# Substitutions in a minibinder against a Knr4/Smi1-like protein

The target, a Knr4/Smi1-like domain-containing protein from Bacillaceae: MSKPSIANVLSGLKNRLGDTNSLTIQSSDGHLFDMSFKFNAPIDEDVLNTYESLPEDYKNFLRLHNGTEFFSWEYGTLFAVHSLEEAVSILEKVKTGDYVPMEYKDDWFPIGYVQDIGGLYIDLSSDKNHLILMGIPVYDLLCDFPAWLDRMIRVNGEMYWEWASKEL

The starting binder, 72 residues long: MFEEFRRAFLEFRRNFGKATLQEIIYFRIYMRDFIKDHKKDLTPEELREAYDSKKWVTDEGKKRDPLFQNYP

Predicted complex (target, then binder):
Amino acid sequence: MSKPSIANVLSGLKNRLGDTNSLTIQSSDGHLFDMSFKFNAPIDEDVLNTYESLPEDYKNFLRLHNGTEFFSWEYGTLFAVHSLEEAVSILEKVKTGDYVPMEYKDDWFPIGYVQDIGGLYIDLSSDKNHLILMGIPVYDLLCDFPAWLDRMIRVNGEMYWEWASKEL
Amino acid sequence: MFEEFRRAFLEFRRNFGKATLQEIIYFRIYMRDFIKDHKKDLTPEELREAYDSKKWVTDEGKKRDPLFQNYP
């Protein structure tokens, strides 16, 4: 019935992290990794009021944290949600053609990235607001932001969409 | 197989100052795919070196463009 709310997803994660904003995970090949998280301060509501077209779920994330780094380890951060300021900067670069040549649609709004894959976008052209992963290849993740974030936290940052292509 | 990776990285690093953003991005994709395809065949030392090399390219890419992680 109900989709996971952003607040509940983040609360569940934060309960696992404790005071250090970190946890140890075991990868599918048995190795242990110490992962940390960075939660930025909430966005100023006055800023959000100028972005009426953005999905409410995404805005609710920003009201809690204006950007977050998820599963950071020695060699990088597995995925991140940008601050709104970073997101707008990326959008301007894509619109001006400074971006690496990739297929881009005008209604895709950048919200973050997945390490070594590419930028994460919300497709604003549909009420479904599916996430698009702008990599090589481009992937429609077939879910909205709260559902994607919930899944990513449950799989400890694994690229679960590749599991289907390998016929798991 | 790892010697080819090491040689490719050292050559790329030597020429990094002349590399375009697109060349840097495609080289990072090469390194990612090499690690993914060969992870179980590399010694722990080789795997560490591969990760160190990829991190170097990522860090240098971010110095050129702070939004480097948003490119493929």

The site spans target strands carrying Gly112, Tyr113 and Gly119, a helix carrying Ile90 and Lys93, and loops carrying His82, Tyr99 and Asp116. The binder lays its C-terminal loop across this surface, while its second and third helices reach target Asp29, Glu74, Tyr75, Asp116 and Glu162. All structures and binding effects here are computed, and none is measured.

## The binder's tail and the target's strands

Design 1. In the starting binder, Tyr26 on the second helix rests against target Ile136. In the tail, Asn70 hydrogen-bonds to target His82 and the backbones of Gly112 and Gly119, while Pro72 touches target Met102, Gly135 and Ile136. What do Y26D, N70Q and P72I do together?

Prediction: The design comes out ahead in the prediction and becomes the running best, with all three substitutions carried forward. Asp26 has no steady partner. Gln70 keeps the bonds to target His82 and Gly119, loses the one to Gly112, and lies against Ile90 and Gly119. Ile72 meets target Asp116, which also gains a salt bridge from binder Arg28. No single substitution can take the credit.

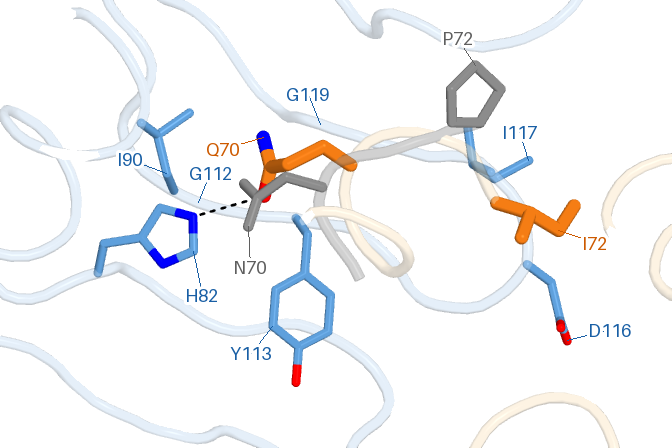
N70Q and P72I near target His82, Ile90, Asp116 and Gly119, with old side chains gray, new ones orange and target residues blue. Here and below, any dashes link polar atoms that lie close in one sampled model; the text counts only contacts that most of the models share.

Design 2. Ile72, the binder's terminal residue, leans on target Asp116. How does the polar substitution I72N fare?

Prediction: Predicted affinity falls sharply. Asn72 lies against target Gly135 and Ile136 instead, and binder Arg32 loses its hydrogen bond to the backbone of target Asp116. Isoleucine may be better at seating the tail beside that aspartate.

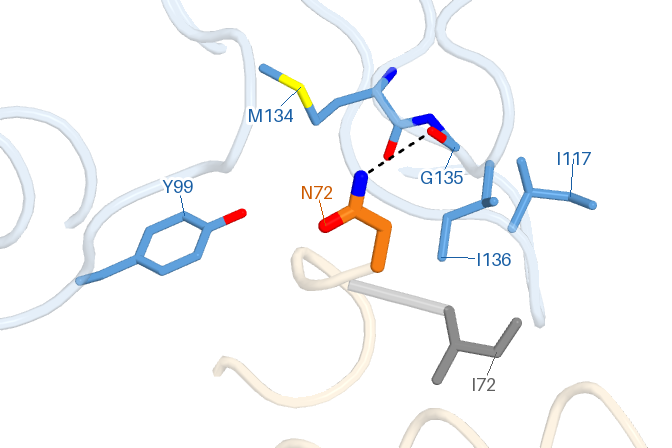
I72N near target Gly135 and Ile136, with the old binder laid onto the new pose.

Design 3. Binder Gln70 hydrogen-bonds to target His82 and the Gly119 backbone, and touches Ile90. What follows from Q70F?

Prediction: This is a predicted loss. Phe70 keeps the backbone bond and contacts target Ile90, Pro110, Gly112, Gly119 and Tyr121, but cannot hydrogen-bond to His82. The broader packing apparently does not repay the missing polar interaction.

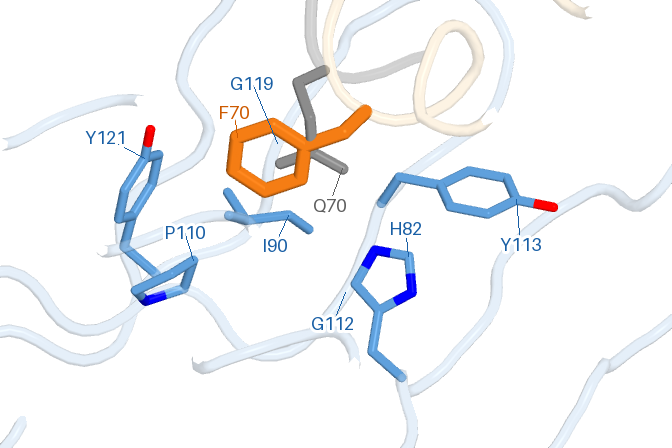
Q70F among target His82, Ile90, Pro110 and Tyr121.

Design 4. Lys54, on the binder's third helix, pairs with target Asp116. In the tail, Leu67 touches target Ile90, Lys93 and Tyr99, and Gln69 touches target Tyr113. What is expected of K54N, L67E and Q69I together?

Prediction: They are expected to hurt badly. The binder cannot be placed reliably on the target, so there are no new contacts to interpret. Removing the charge of Lys54 may contribute, but the effects cannot be separated.

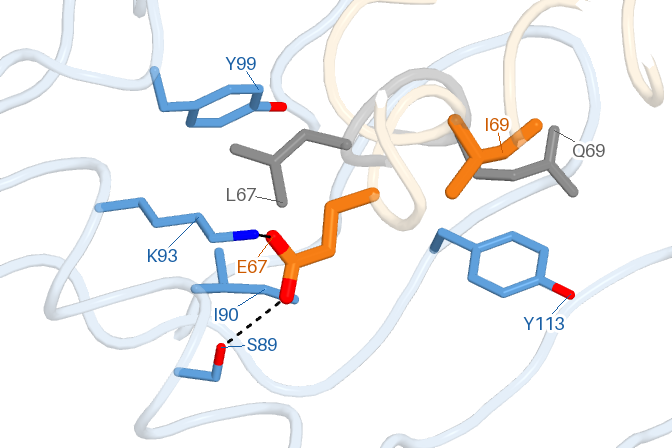
L67E and Q69I with target Ile90, Lys93, Tyr99 and Tyr113.

Design 5. With binder Ile72 resting on target Asp116, what does the larger side chain of I72W bring?

Prediction: It brings a large predicted loss. Trp72 still touches target Asp116 and adds a backbone hydrogen bond to Gly118, while binder Lys39 stops packing against target Asp29. These contacts do not readily explain so large a drop.

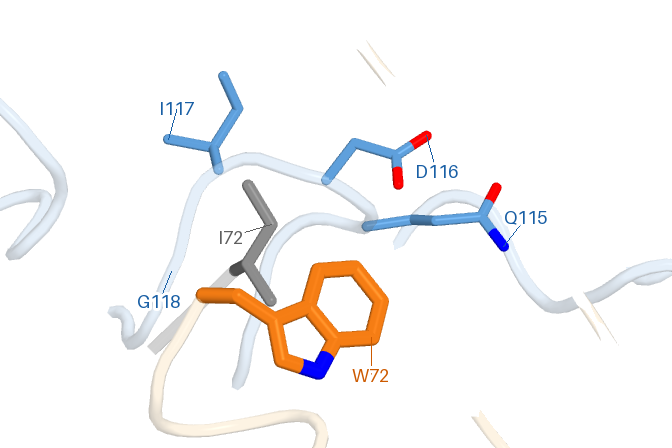
I72W beside target Gln115, Asp116, Ile117 and Gly118.

Design 6. Along the tail, Gln69 touches target Tyr113, Gln70 bonds to target His82 and Gly119, and Tyr71 lies against target Tyr99. How does the combination Q69K, Q70F and Y71F compare with the running best?

Prediction: It comes out far behind in the prediction. Lys69 only grazes target Glu69 and Tyr113. Phe70 contacts target His82, Glu86, Ile90 and Tyr113 without either hydrogen bond, and Phe71 meets target Ile90, Val94 and Tyr99. Losing the backbone pairing, which Q70F alone preserves, may deepen the loss.

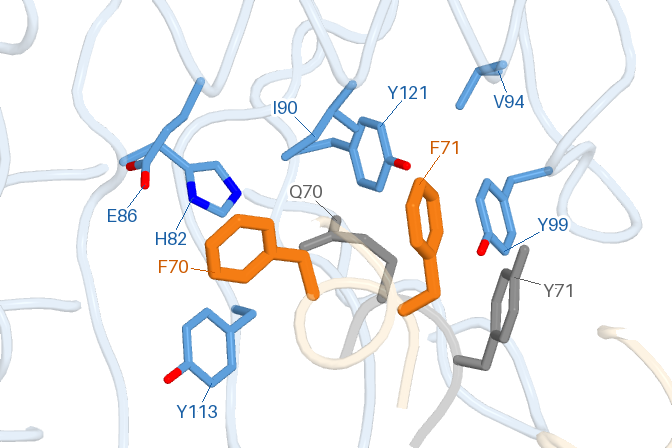
Q70F and Y71F near target His82, Glu86, Ile90, Val94 and Tyr99.

Design 7. Q70I puts a branched hydrocarbon in place of the binder amide that bonds to target His82 and touches Ile90. Which way does the prediction go?

Prediction: Predicted affinity falls. Ile70 contacts target Ile90, Tyr99 and Gly119 and keeps the backbone bond, while binder Leu67 loses touch with target Lys93. As with phenylalanine, the likely cost is the hydrogen bond to His82.

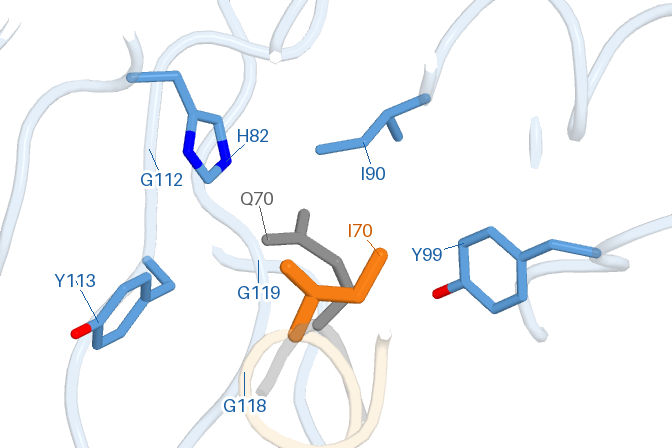
Q70I with target His82, Ile90, Tyr99 and Gly119.

## Beside target Lys93 and Tyr99

Design 8. Binder Leu67 sits against target Ile90, Lys93 and Tyr99. What happens when L67D makes it short and acidic?

Prediction: The result is a predicted gain, and Asp67 is carried forward in the new running best. It gives up target Tyr99 but still touches Ile90 and forms a salt bridge with Lys93. Binder Asp65 now pairs with that lysine too. Matching the lysine's charge seems to be worth more than covering it with a hydrophobic side chain. The glutamate tried here in design 4 comes with other substitutions, so it is no clean test of this idea.

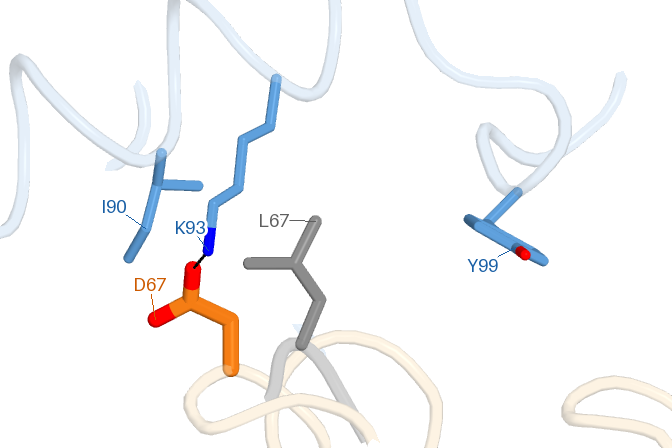
L67D beside target Ile90, Lys93 and Tyr99.

Design 9. The ring of binder Tyr71 lies against target Tyr99. What is the effect of Y71Q?

Prediction: The substitution is expected to hurt greatly. Gln71 still reaches target Tyr99, but a flexible amide probably replaces a broad aromatic face poorly. The salt bridge from binder Asp65 to target Lys93 also disappears.

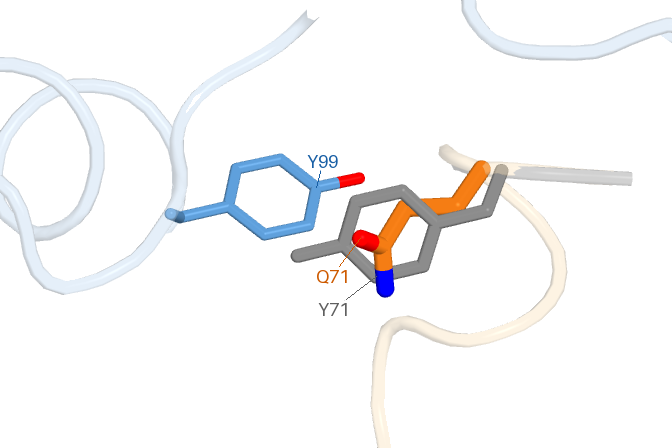
Y71Q next to target Tyr99.

Design 10. Binder Arg28 pairs with target Asp116, binder Arg48 engages target Glu74 and Tyr75, and binder Tyr71 touches target Tyr99. Where do R28Y, R48K and Y71P leave the design?

Prediction: They leave it far behind in the prediction, with no dependable model of the complex. Tyrosine removes a charge, and proline both removes an aromatic ring and constrains the tail's backbone. Either could matter, but this design isolates neither.

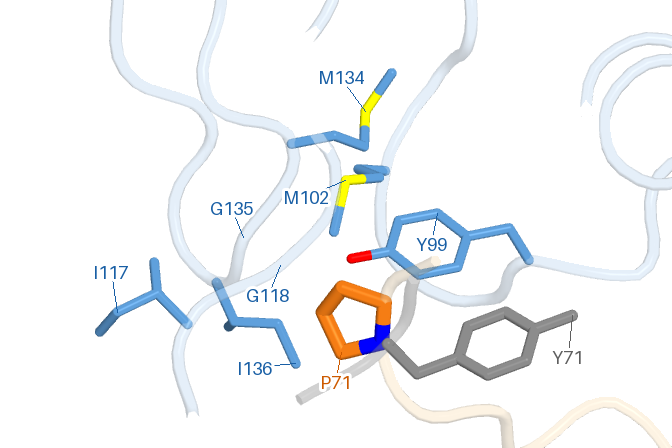
Y71P with target Tyr99, Met102, Ile117 and Ile136.

Design 11. Binder Asp67 touches target Ile90 and forms a salt bridge with Lys93. What does D67I do?

Prediction: Predicted affinity falls steeply. Ile67 lies against target Lys93, Val94 and Tyr99 but offers no charge. Although binder Gln70 gains hydrogen bonds to target Gly112 and Tyr121, binder Lys36 and Arg48 lose their salt bridges to target Glu162 and Glu74. Taken with leucine, this suggests that position 67 prefers aspartate to a hydrocarbon.

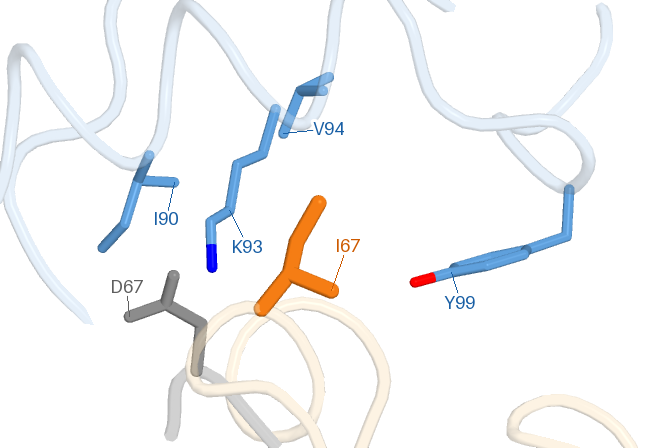
D67I among target Ile90, Lys93, Val94 and Tyr99.

## Around target His82

Design 12. Binder Ile29, on the second helix, just brushes target Ile136. In the tail, Gln69 rests on target Tyr113 and Gln70 bonds to target His82 and Gly119. What comes of I29M, Q69L and Q70N?

Prediction: Together they give a large predicted loss. Met29 grazes target Asp116, while Leu69 and Asn70 keep their predecessors' partners. Binder Ile72 leaves target Asp116 and gains a backbone bond to Gly118. Such modest changes leave the outcome largely unexplained.

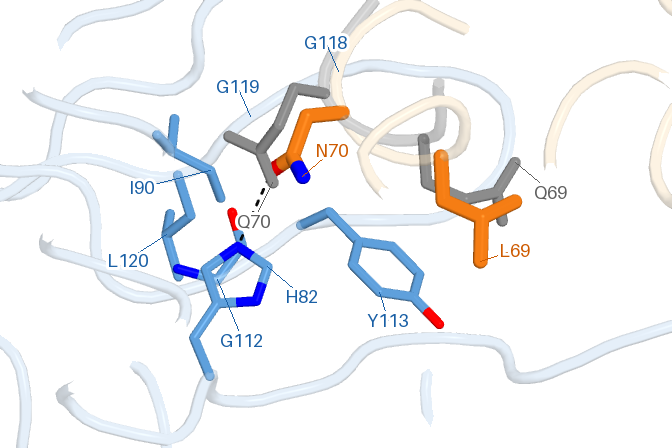
Q70N and Q69L near target His82, Ile90, Tyr113 and Gly119.

Design 13. Binder Gln70 touches target Ile90 as well as bonding to His82 and Gly119. How does the acidic substitution Q70D compare?

Prediction: Predicted affinity is about unchanged, and the running best keeps glutamine. Asp70 retains both hydrogen bonds and, though it leaves target Ile90, adds a backbone hydrogen bond to Tyr99. Elsewhere, binder Lys39 loses its salt bridge to target Asp29. The result fits the idea that a polar partner for His82 matters more here than packing.

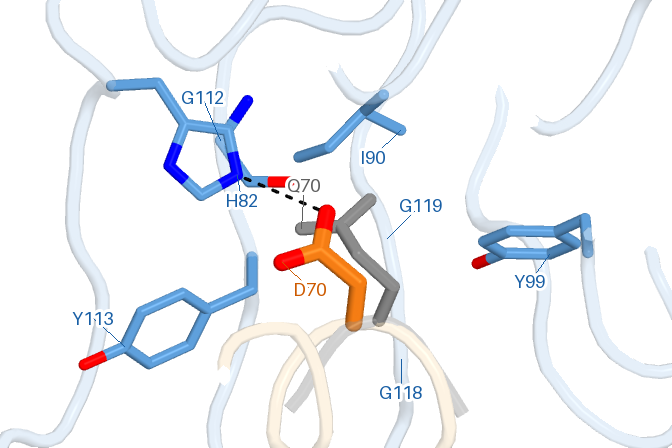
Q70D with target His82, Ile90, Tyr99 and Gly119.

Design 14. Q70Y swaps the binder's amide, hydrogen-bonded to target His82, for a ring bearing a hydroxyl. What is the outcome?

Prediction: The design ends up far behind in the prediction. Tyr70 keeps the backbone bond and presses against target His82, Ile90, Tyr99 and Tyr113, but its hydroxyl does not take over the bond to His82. Binder Asp65 also loses its salt bridge to target Lys93, so the ring may unsettle the neighboring loop.

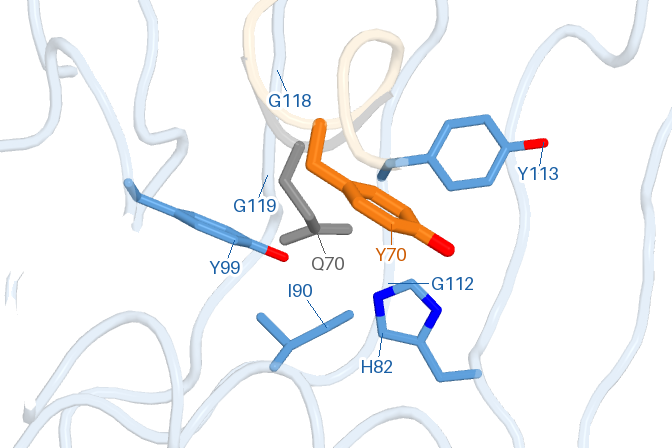
Q70Y among target His82, Ile90, Tyr99 and Tyr113.

Design 15. With Asp67 now in the binder, Gln70 still bonds to target His82 and Gly119. What does Q70F do in this setting?

Prediction: It is again expected to hurt. Phe70 makes the same contacts as in design 3, including target Pro110 and Tyr121, and again lacks the bond to His82. The preference at position 70 appears to hold with either leucine or aspartate at 67.

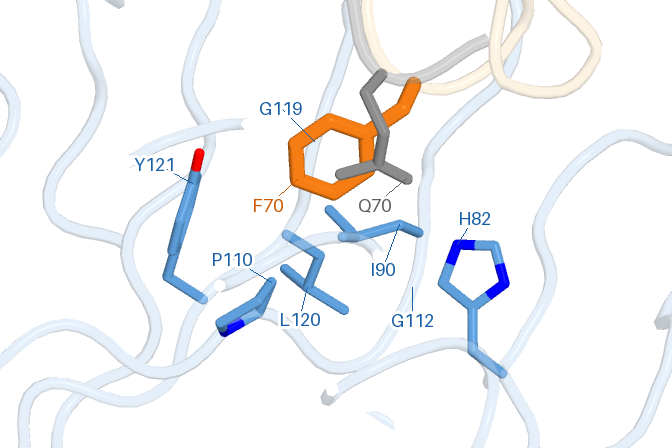
Q70F near target His82, Pro110, Gly112 and Tyr121.

## The binder's helices

Design 16. Lys39, on the binder's second helix, forms a salt bridge with target Asp29. What follows from K39H?

Prediction: A large predicted loss follows. His39 finds no lasting contact, the binder shifts on the target, and binder Ile72 leaves target Asp116. Histidine, shorter and mostly neutral, probably cannot hold this edge in place. The bridge alone may not explain the loss, since design 13 lacks it at little predicted cost.

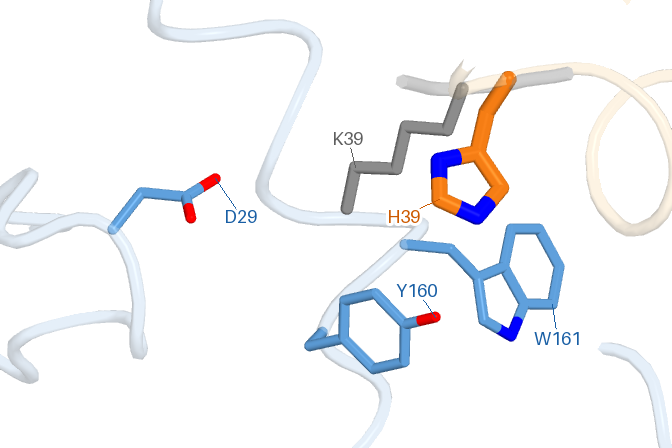
K39H with target Asp29, Tyr160 and Trp161.

Design 17. On the same helix, Arg28 pairs with target Asp116. How does R28N fare?

Prediction: It comes out behind in the prediction. Asn28 only skims target Asp116, probably because it lacks arginine's reach and positive charge. Binder Lys36 also ends up near the like charge of target Lys166.

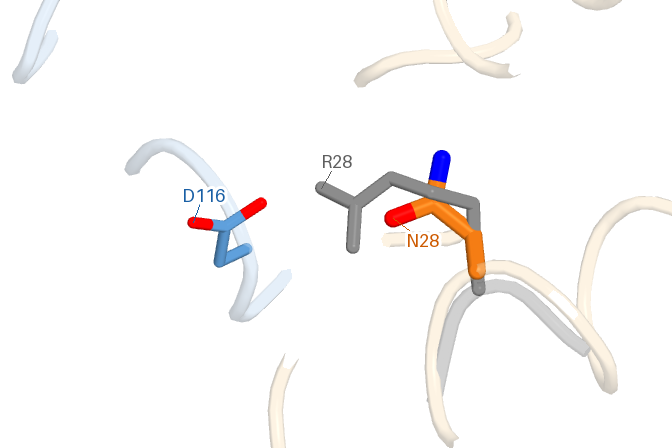
R28N beside target Asp116.

Design 18. Arg48, on the binder's third helix, forms a salt bridge with target Glu74 and a hydrogen bond to Tyr75. What does R48K do alone?

Prediction: The design is roughly level in the prediction, so arginine stays. Lys48 makes neither interaction and scarcely reaches target Tyr75, while binder Ile25 gains a contact with target Val100. Either the arginine's bonds contribute little or the new packing offsets them.

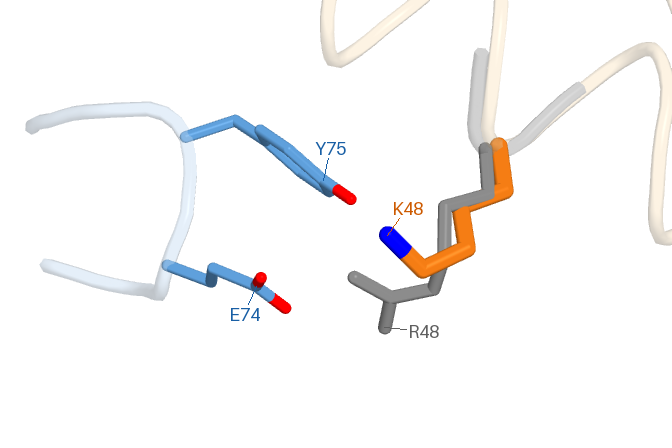
R48K near target Glu74 and Tyr75.

Design 19. Binder Tyr51, also on the third helix, rests against target Trp73 and Tyr75. What happens when Y51F removes its hydroxyl?

Prediction: Predicted affinity holds about steady, and the running best keeps tyrosine. Phe51 stays against target Tyr75 but not Trp73, suggesting that the hydroxyl and the Trp73 contact add little.

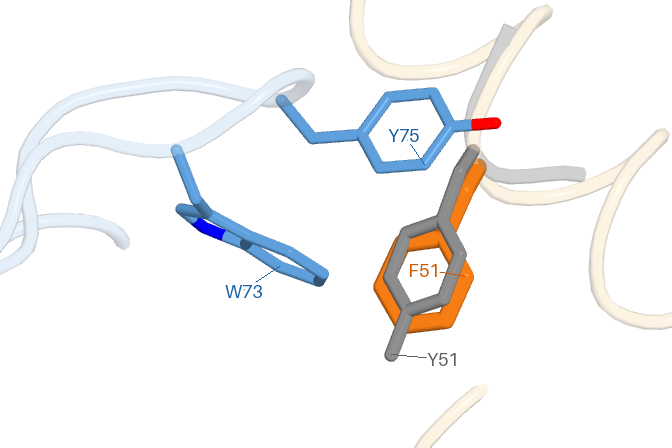
Y51F beside target Trp73 and Tyr75.

## The whole interface

The best design overall is design 8: MFEEFRRAFLEFRRNFGKATLQEIIDFRIYMRDFIKDHKKDLTPEELREAYDSKKWVTDEGKKRDPDFQQYI

It carries Y26D, L67D, N70Q and P72I, and comes out far ahead of the starting binder in the prediction, with a confidently modelled interface.

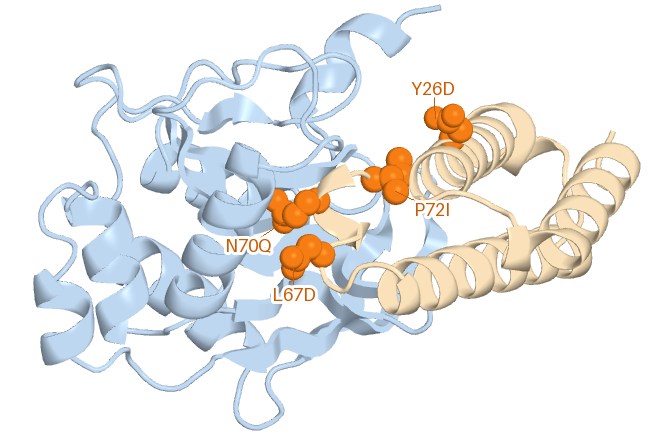
The whole final complex, with the target pale blue, the binder pale orange and side chains that differ from the start as orange spheres.

The predictions favor a tail that pairs its backbone with target Gly119 and offers target His82 a hydrogen bond from position 70, through glutamine or aspartate. Around it, they favor aspartate at 67, joining binder Asp65 against target Lys93, tyrosine at 71 against target Tyr99, and isoleucine at 72 beside target Asp116.

On the second helix they favor long, positive side chains, with Arg28 facing target Asp116 and Lys39 facing target Asp29. Binder Lys36 and Lys54 also form modelled salt bridges, though neither is tested alone. The third helix tolerates conservative substitutions at 48 and 51.

The changes to avoid, by these predictions, are aromatic or hydrocarbon side chains at 70, hydrocarbons at 67, glutamine in place of the ring at 71, asparagine or tryptophan at 72, and shorter, neutral residues at 28 or 39. On this target, extra packing is not expected to make up for losing the polar partners of His82 and Lys93.